# Mutating a helical minibinder against a Campylobacter CZB domain

A lone tyrosine stands among the leucines and isoleucines of a largely helical site on the CZB domain-containing protein of Campylobacter hyointestinalis. A 94-residue minibinder was modelled against this surface. All structures were computer-generated, and every effect on binding was predicted from them rather than measured.

Target sequence: MIATDIFVSLAKLDHVIFKIIGYGHVLTKDYESMGDHLSCRLGKWYAGAGKEAFGTTPQYSKLIEPHKHVHESINKAIELSKNHSSNDKVLEQFNKAEEESSKLFNIFNEMVEAKTCSMG

Starting binder: SEEEEFEEFVEEFLEVWEEFLEEEGVDEDSLAYQLYRRLKKSLKNPEFREAFEEIKENGEDFFEEALEDDDPAEDLEEFWDEVMEEAEKLLKGA

A model of the two together, with the target as the first chain:
């Protein structure tokens, strides 16, 4: 069983951790892009084993944009902080990352539901 | 228990962040403290706890089966170590 459920759990965990590390970059004034540290690890899995396990599902292709937007929002928050933008603008980008993460989580839940229904 | 492991993970993570806040002498209205509240809320999210516990229980099987990993126990341990190391490096290196 259950590569789908475990994949969903890894993806959820990765997105919470990625966001938290992004807060750390802003907090410590380490303004380097996070772009690809966690997403390289997630990206390899997504392009390899994740594609093998889920690549034919409609939900797999739906993940691309919200995943990209989470990364973009976090990196934009770092860039805004680097450029001395107001705290409100930095927090707006973190809020956008939360919204995009919510979309990701809904798609993950759809993947699990589609597996359950198709087995029925 | 996996619940105890989760609570230890959360406490260890929060302790690193709280230590940073104390050393910087930040107040409750600062961006740093607002980010701490968001982090704390994220770590206490039930979906995060469930994901954490799922990976602790089944992560080896997933690494072996889906990732075709030759040494899934070691690679899962490295995954967890990297999560903690990244957080500590950012906060203690600053």
């Amino acid at each position: 069983m259950i590569a789908t459920d475990i994949f969903v759990s890894l993806a959820k965990l990765d997105h919470v951790i990625f966001k938290i590390i992004g807060y750390g970059h802003v907090l410590t004034k380490d303004y380097e892009s996070m772009g690809d540290h966690l997403s390289c690890r997630l990206g390899k899995w997504y392009a390899g084993a994740g594609k093998e396990a889920f690549g034919t599902t409609p939900q797999y292709s739906k993940l691309i944009e919200p995943h990209k937007h989470v990364h973009e929002s976090i990196n934009k928050a770092i860039e805004l902080s680097k450029n001395h933008s107001s705290n409100d603008k930095v927090l707006e980008q973190f809020n956008k990352a939360e919204e995009e993460s919510s979309k990701l989580f809904n798609i993950f839940n759809e993947m699990v539901e589609a597996k359950t229904c198709s087995m029925g | 228990s996996e619940e105890e492991e989760f609570e230890e993970f959360v406490e260890e993570f929060l302790e690193v962040w709280e230590e940073f806040l104390e050393e910087e002498g930040v107040d409750e209205d600062s961006l740093a403290y607002q980010l701490y509240r968001r982090l704390k809320k994220s770590l206490k999210n039930p979906e995060f706890r469930e994901a954490f516990e799922e990976i602790k229980e089944n992560g080896e099987d997933f690494f072996e089966e889906a990732l075709e990993d030759d040494d899934p126990a070691e690679d899962l341990e490295e995954f967890w170590d990297e999560v903690m190391e990244e957080a500590e490096k950012l906060l203690k290196g600053a």

Each step mutated the current lead, initially the starting binder. Mutated residues are always the binder's, and their contact partners are the target's.

## Step 1: Glu54Met and Glu65Arg

In binder helix 3, Glu54 lay against target Ile6 and Ser9, while Glu65 grazed Met1. The variant ranked worse and was dropped. Met54 added Asp5 and Arg65 had no steady partner, but distant contacts disappeared, including binder Trp17 with target Tyr23, suggesting a subtly altered fit.

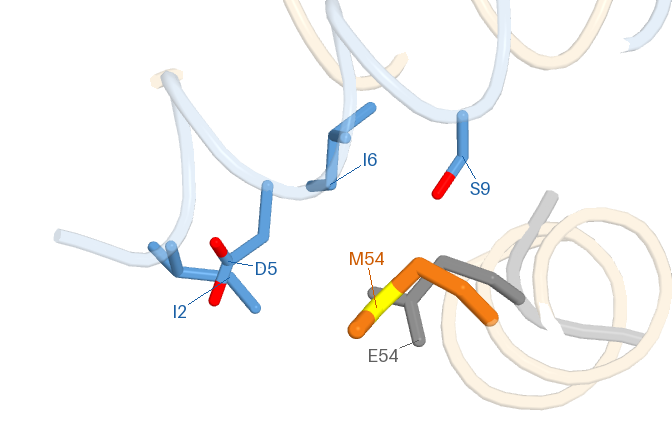
Glu54Met beside target Asp5, Ile6 and Ser9, with the old side chain gray, the new one orange and target residues blue. The close-ups each come from a single predicted structure, whose polar contacts are dashed; only those that persist from model to model count as bonds in the text.

## Step 2: Asn58Met and Phe62Leu

Both helix 3 residues touched target Ile6, and Phe62 also met Ala3 and Phe7. Computed binding went down sharply, leaving no reliable pose. The aromatic ring may have been needed to cover this nonpolar patch, though neither mutation was tested alone.

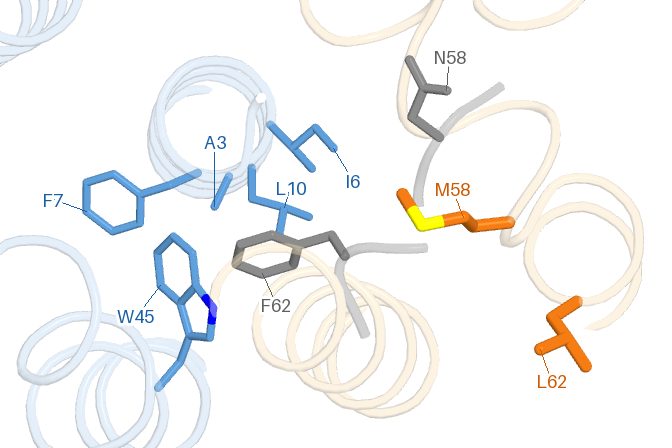
Phe62Leu and Asn58Met laid onto the earlier pose, near target Ala3, Ile6 and Phe7.

## Step 3: Leu39Thr and Asp71Glu

Leu39 in helix 2 contacted target Ile20 and Tyr23; loop residue Asp71 had no stable partner. The pair ranked better and became the current lead. Thr39 kept only Ile20, Glu71 stayed free, and binder Glu47 gained a salt bridge to target Lys12. A smaller residue at 39 perhaps let the helices settle more comfortably.

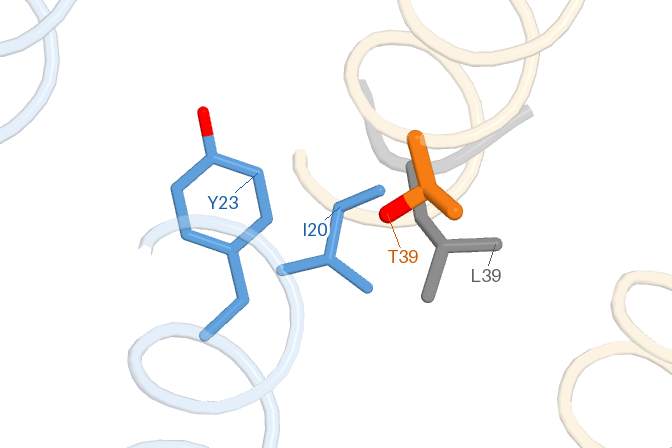
Leu39Thr beside target Ile20 and Tyr23.

## Step 4: Ala32Pro and Leu90Ile

Ala32 in helix 2 rested on target Leu27, and Leu90 in helix 4 on Gly24, His25 and Asp30. These mutations were predicted to be harmful. Pro32 retained Leu27, while Ile90 traded His25 and Asp30 for Ile21 and Thr28. Proline and branching near the backbone both tend to weaken helices, which may have contributed.

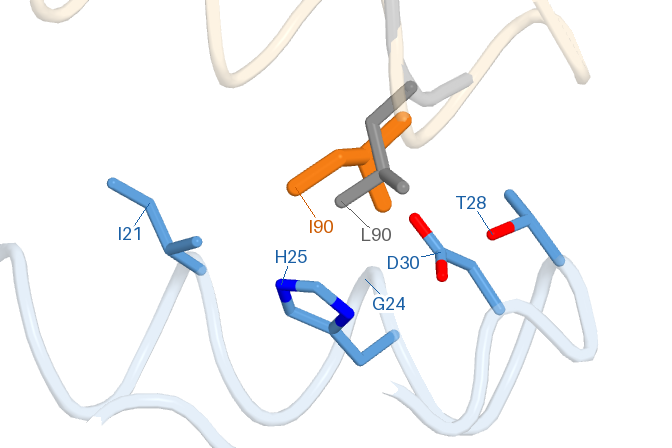
Leu90Ile among target Ile21, Gly24, His25, Thr28 and Asp30.

## Step 5: Thr39Met and Leu43Asn

Thr39 and Leu43, a turn apart in helix 2, shared target Ile20. The variant ranked far worse and could not be placed with confidence. Methionine may have crowded the isoleucine, or asparagine may have deprived it of nonpolar cover.

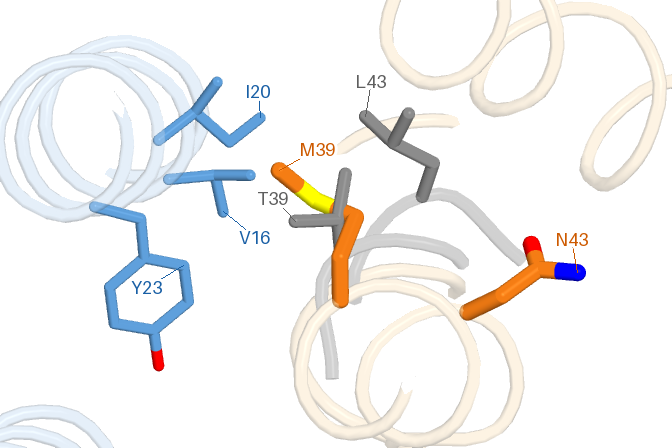
Thr39Met and Leu43Asn near target Val16, Ile20 and Tyr23.

## Step 6: Ala51Tyr and Leu90Thr

Ala51 in helix 3 nestled against target Ser9, Lys12 and Leu13, while Leu90 met Gly24, His25 and Asp30. Computed binding went down. Tyr51 reached Phe105, possibly displacing binder Glu47, which lost that contact and its salt bridge. Thr90 gained a backbone hydrogen bond to Thr28 but released Asp30.

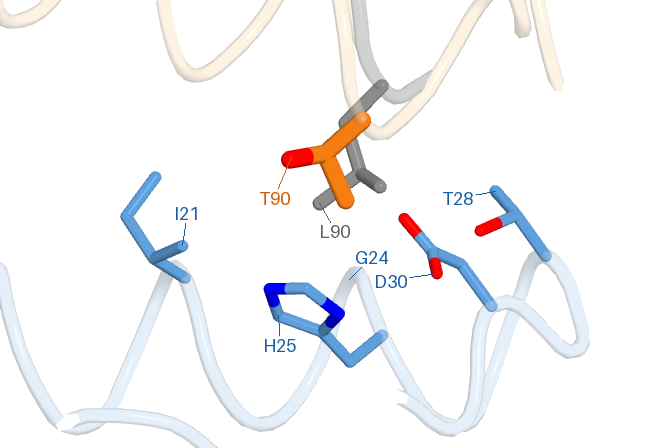
Leu90Thr with target Gly24, His25, Thr28 and Asp30.

## Step 7: Leu35Gln and Glu54Arg

Leu35 in helix 2 sat among target Tyr23, Leu27 and Phe94; Glu54 touched Ser9, near the like-charged Asp5. The pair was predicted to be very harmful, and no dependable pose emerged. Burying a polar amide in a hydrophobic cluster probably outweighed any charge relief from arginine.

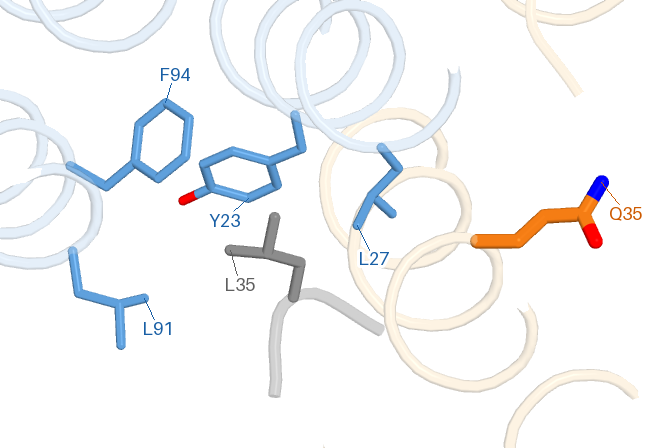
Leu35Gln laid onto the earlier pose, among target Tyr23, Leu27 and Phe94.

## Step 8: Glu47Phe and Leu90Ala

Glu47 in helix 3 paired with target Lys12, hydrogen-bonded to Asn109 and touched Phe105. Leu90 covered Gly24, His25 and Asp30. This design ranked far worse. Phe47 kept only Phe105 and Ala90 met only Ile21, so lost polar bonds and lost packing were both plausible causes.

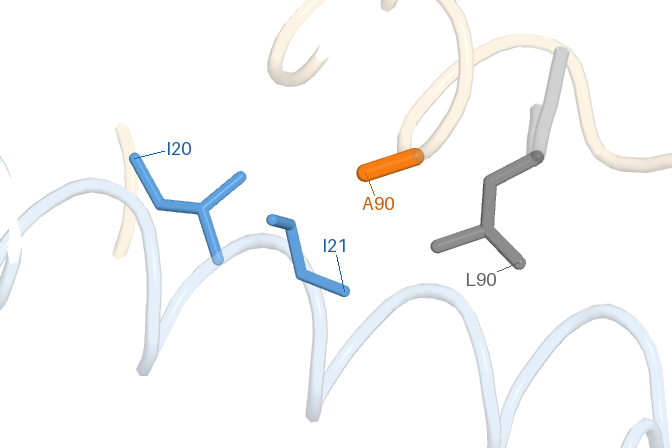
Leu90Ala near target Ile20 and Ile21, with the old binder laid onto the new pose.

## Step 9: Phe79Leu and Ala87Tyr

In helix 4, Phe79 leaned on target Leu13 and Ala87 brushed Ile21. Computed binding fell. Leu79 moved to Ile17, and Tyr87 lay against Ile20, hydrogen-bonding to its backbone. Binder Trp17 lost Ile20, suggesting that the tyrosine competed for occupied space.

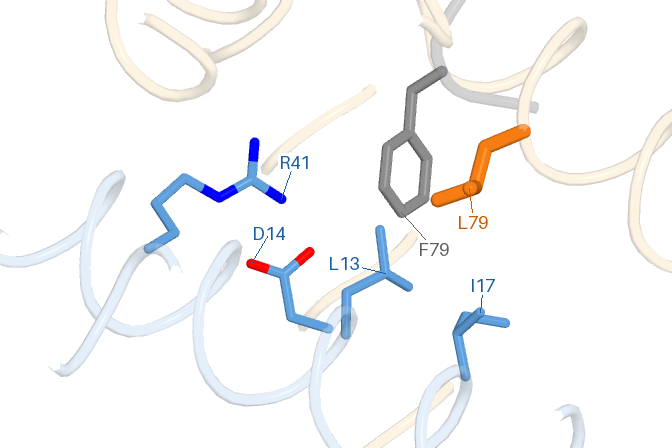
Phe79Leu near target Leu13, Asp14, Ile17 and Arg41.

## Step 10: Arg38Ser and Leu43Val

Arg38 in helix 2 lay along target Tyr23 and hydrogen-bonded to Asn95, while Leu43 touched Ile20. The variant ranked far worse, with its placement uncertain. Both shorter side chains probably struggled to reach those partners.

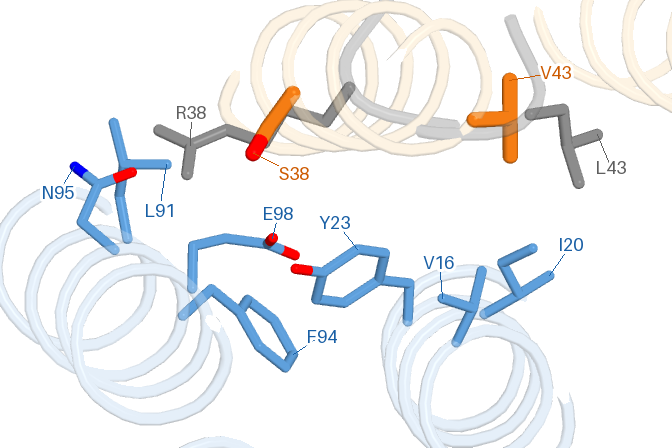
Arg38Ser and Leu43Val with target Ile20, Tyr23 and Asn95.

## Step 11: Leu31Ile and Glu86Asp

Leu31 in helix 2 contacted target Leu27, Asn87 and Leu91; Glu86 in helix 4 contacted Ile21. The mutations were predicted to be harmful. Ile31 exchanged Leu27 for Val90, and Asp86 had no lasting contact. Shape and reach apparently mattered even with the chemistry conserved.

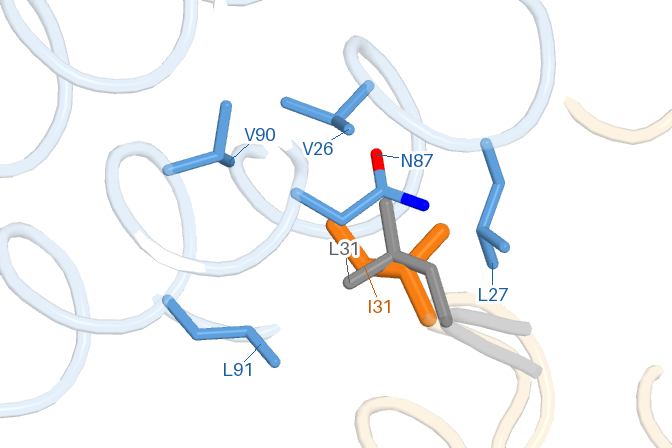
Leu31Ile among target Leu27, Asn87, Val90 and Leu91.

## Step 12: Leu43Val and Leu91His

Leu43 rested on target Ile20, and the binder's Leu91 in helix 4 skimmed Gly24 and Thr28. Computed binding went down. Val43 scarcely reached Ile20 and His91 found no steady partner, consistent with thinner packing. A pose survived with Val43, hinting that Arg38Ser contributed to the larger loss in step 10.

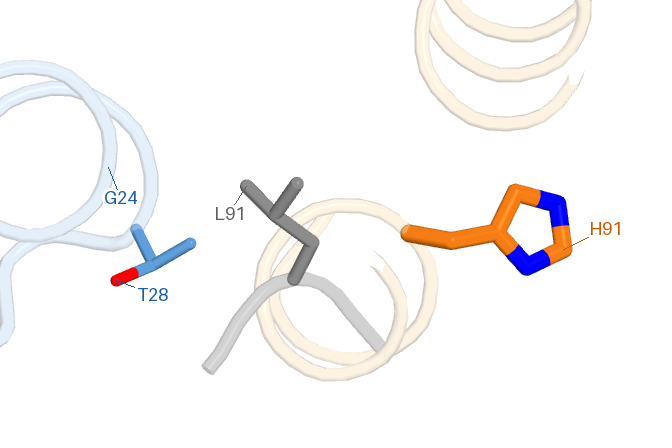
Leu91His near target Gly24 and Thr28.

## Step 13: Glu54Asp and Leu90Phe

Glu54 lay on target Ser9 near Asp5, and Leu90 on Gly24, His25 and Asp30. The result ranked worse. Asp54 hydrogen-bonded to Ser9 and Phe90 kept leucine's partners, so local contacts did not explain it. Elsewhere, binder Phe20 lost target Thr28.

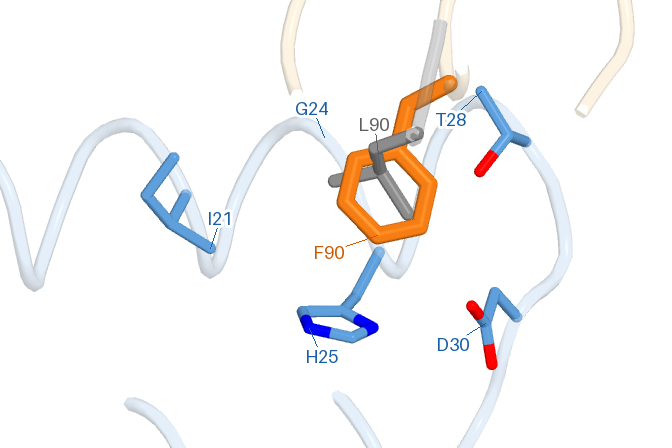
Leu90Phe against target Gly24, His25 and Asp30.

## Step 14: Arg38Trp and Glu86Tyr

Arg38 engaged target Tyr23 and Asn95, while Glu86 touched Ile21. Computed binding dropped steeply, and no trustworthy pose remained. The rings may have been too bulky, and tryptophan would hardly reproduce arginine's flexible polar reach.

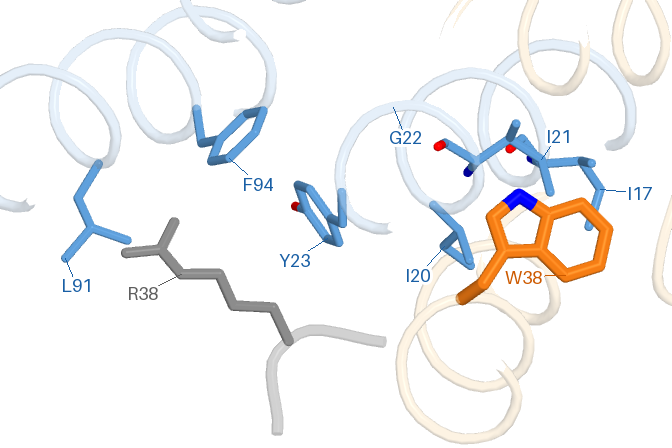
Arg38Trp laid onto the earlier pose, near target Tyr23, Leu91 and Phe94.

## Step 15: Ser42Asn and Glu82Asp

Ser42 in helix 2 only grazed target Val16, Ile20 and Glu98; Glu82 in helix 4 had no regular partner. Predicted to be helpful, both mutations entered the current lead. Asn42 hydrogen-bonded to Lys19 and Glu98 and settled against Ile20. Asp82 remained unengaged, making asparagine's longer reach the likelier, though untested, explanation.

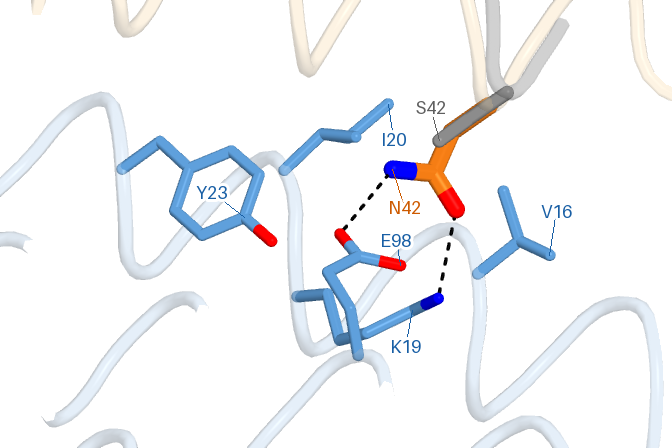
Ser42Asn among target Lys19, Ile20 and Glu98.

## Step 16: Ala51Leu and Phe79Ile

Ala51 fitted against target Ser9, Lys12 and Leu13, while Phe79 now only brushed Asp14 and Arg41. The variant ranked far worse than the new lead. Leu51 lost Leu13, Ile79 made only glancing contacts, and binder Glu47 lost Phe105 and Asn109. As in step 6, bulk at 51 seemed to disturb this neighbour.

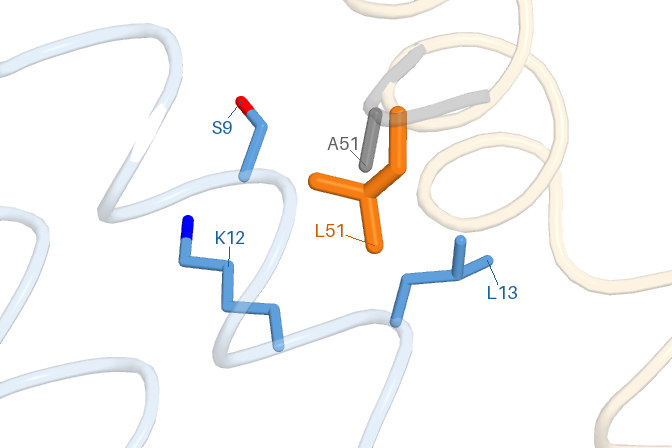
Ala51Leu against target Ser9, Lys12 and Leu13.

## Step 17: Asp27Pro and Asp75Met

Neither loop aspartate had a persistent target contact. Replacing them was predicted to be very harmful. The pose shifted, Met75 grazed Arg41, and binder Leu90 lost target His25 and Asp30. Pro27 stayed off the target but may have reshaped the loop before helix 2.

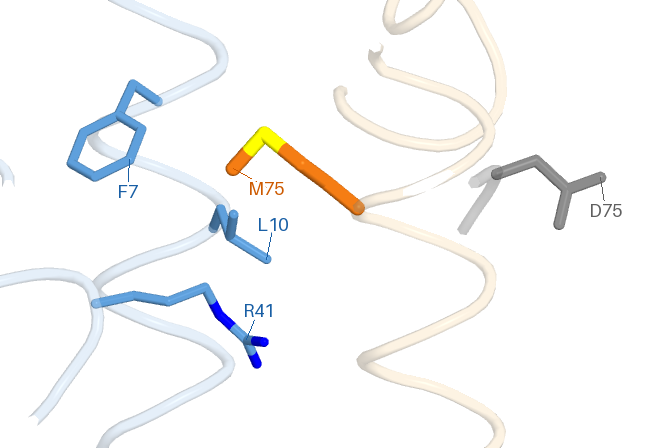
Asp75Met near target Phe7, Leu10 and Arg41, with the old binder laid onto the new pose.

## Step 18: Gln34Phe and Ile55His

Gln34 in helix 2 skimmed target Leu91, and Ile55 in helix 3 sat among Ile6, Ser9, Leu10 and Leu13. Computed binding went down markedly. Phe34 pressed against Leu91, while His55 hydrogen-bonded to the backbone of Ile6 and Leu10 but lost Leu13. A polar ring probably suited this greasy patch poorly; binder Glu47 also lost its salt bridge.

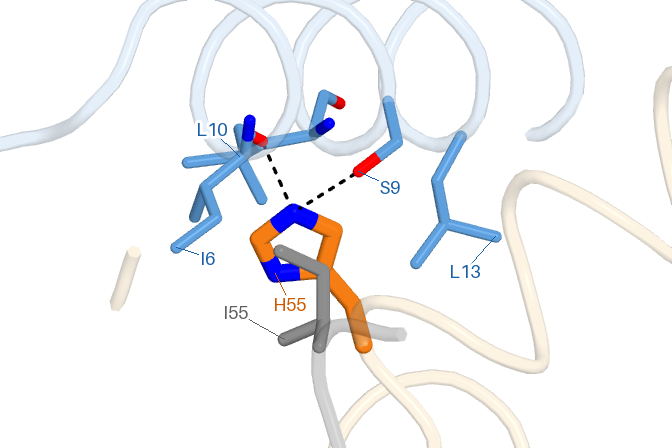
Ile55His among target Ile6, Ser9, Leu10 and Leu13.

## Step 19: Asp75Met and Glu86Leu

Asp75 lacked a steady partner, and Glu86 touched target Ile21. The ranking was essentially unchanged, so the current lead stayed. Met75 reached Leu10 and Arg41, and Leu86 added Ile20 and Gly24, but binder Trp17 and Phe20 lost contacts, perhaps cancelling the gains. Tolerance of Met75 here pointed toward Pro27 as the problem in step 17.

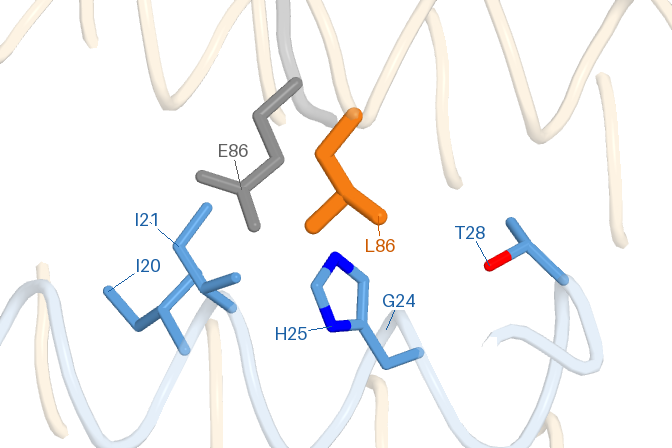
Glu86Leu near target Ile20, Ile21 and Gly24, with the old binder laid onto the new pose.

## The final design

The best design came from step 15 and ranked better than the start. It carried Leu39Thr, Ser42Asn, Asp71Glu and Glu82Asp, and its interface was confidently predicted.

Final binder: SEEEEFEEFVEEFLEVWEEFLEEEGVDEDSLAYQLYRRTKKNLKNPEFREAFEEIKENGEDFFEEALEDDEPAEDLEEFWDDVMEEAEKLLKGA

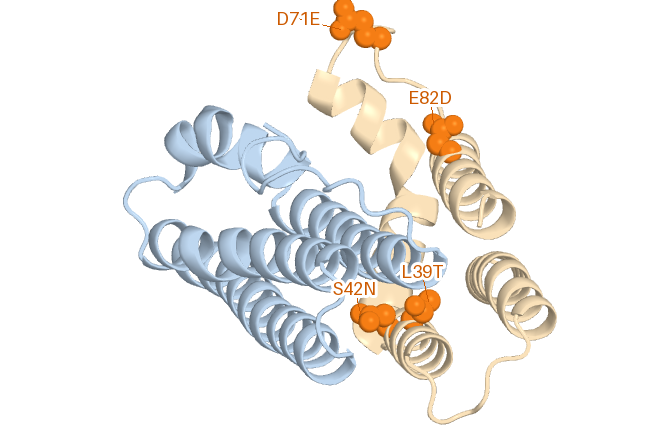
The final complex, with the target pale blue, the binder pale orange and side chains that differ from the start as orange spheres.

## What this target wants

Because mutations came in pairs, preferences at single positions remained inferences. The predictions favored a long nonpolar face: binder Leu35 against target Tyr23, Leu27 and Phe94, Leu43 against Ile20, Ile55 and Phe62 around Ile6 and Leu10, and Leu90 beside Gly24 and His25. No variant replacing Leu90 matched the lead. Binder Phe13, Trp17, Phe20, Phe48 and Trp80 added aromatic packing but were never varied.

The favored polar residues were long enough to reach specific target partners: Arg38 to Asn95, Asn42 to Lys19 and Glu98, and Glu47 to Lys12 and Asn109. Small side chains were preferred at binder positions 39 and 51, threonine and alanine respectively.

The predictions argued against polar groups in hydrophobic clusters, bulk at tight positions, shortened contact residues and proline near the start of helix 2. New contacts alone were a poor guide, since they often came at the expense of established ones.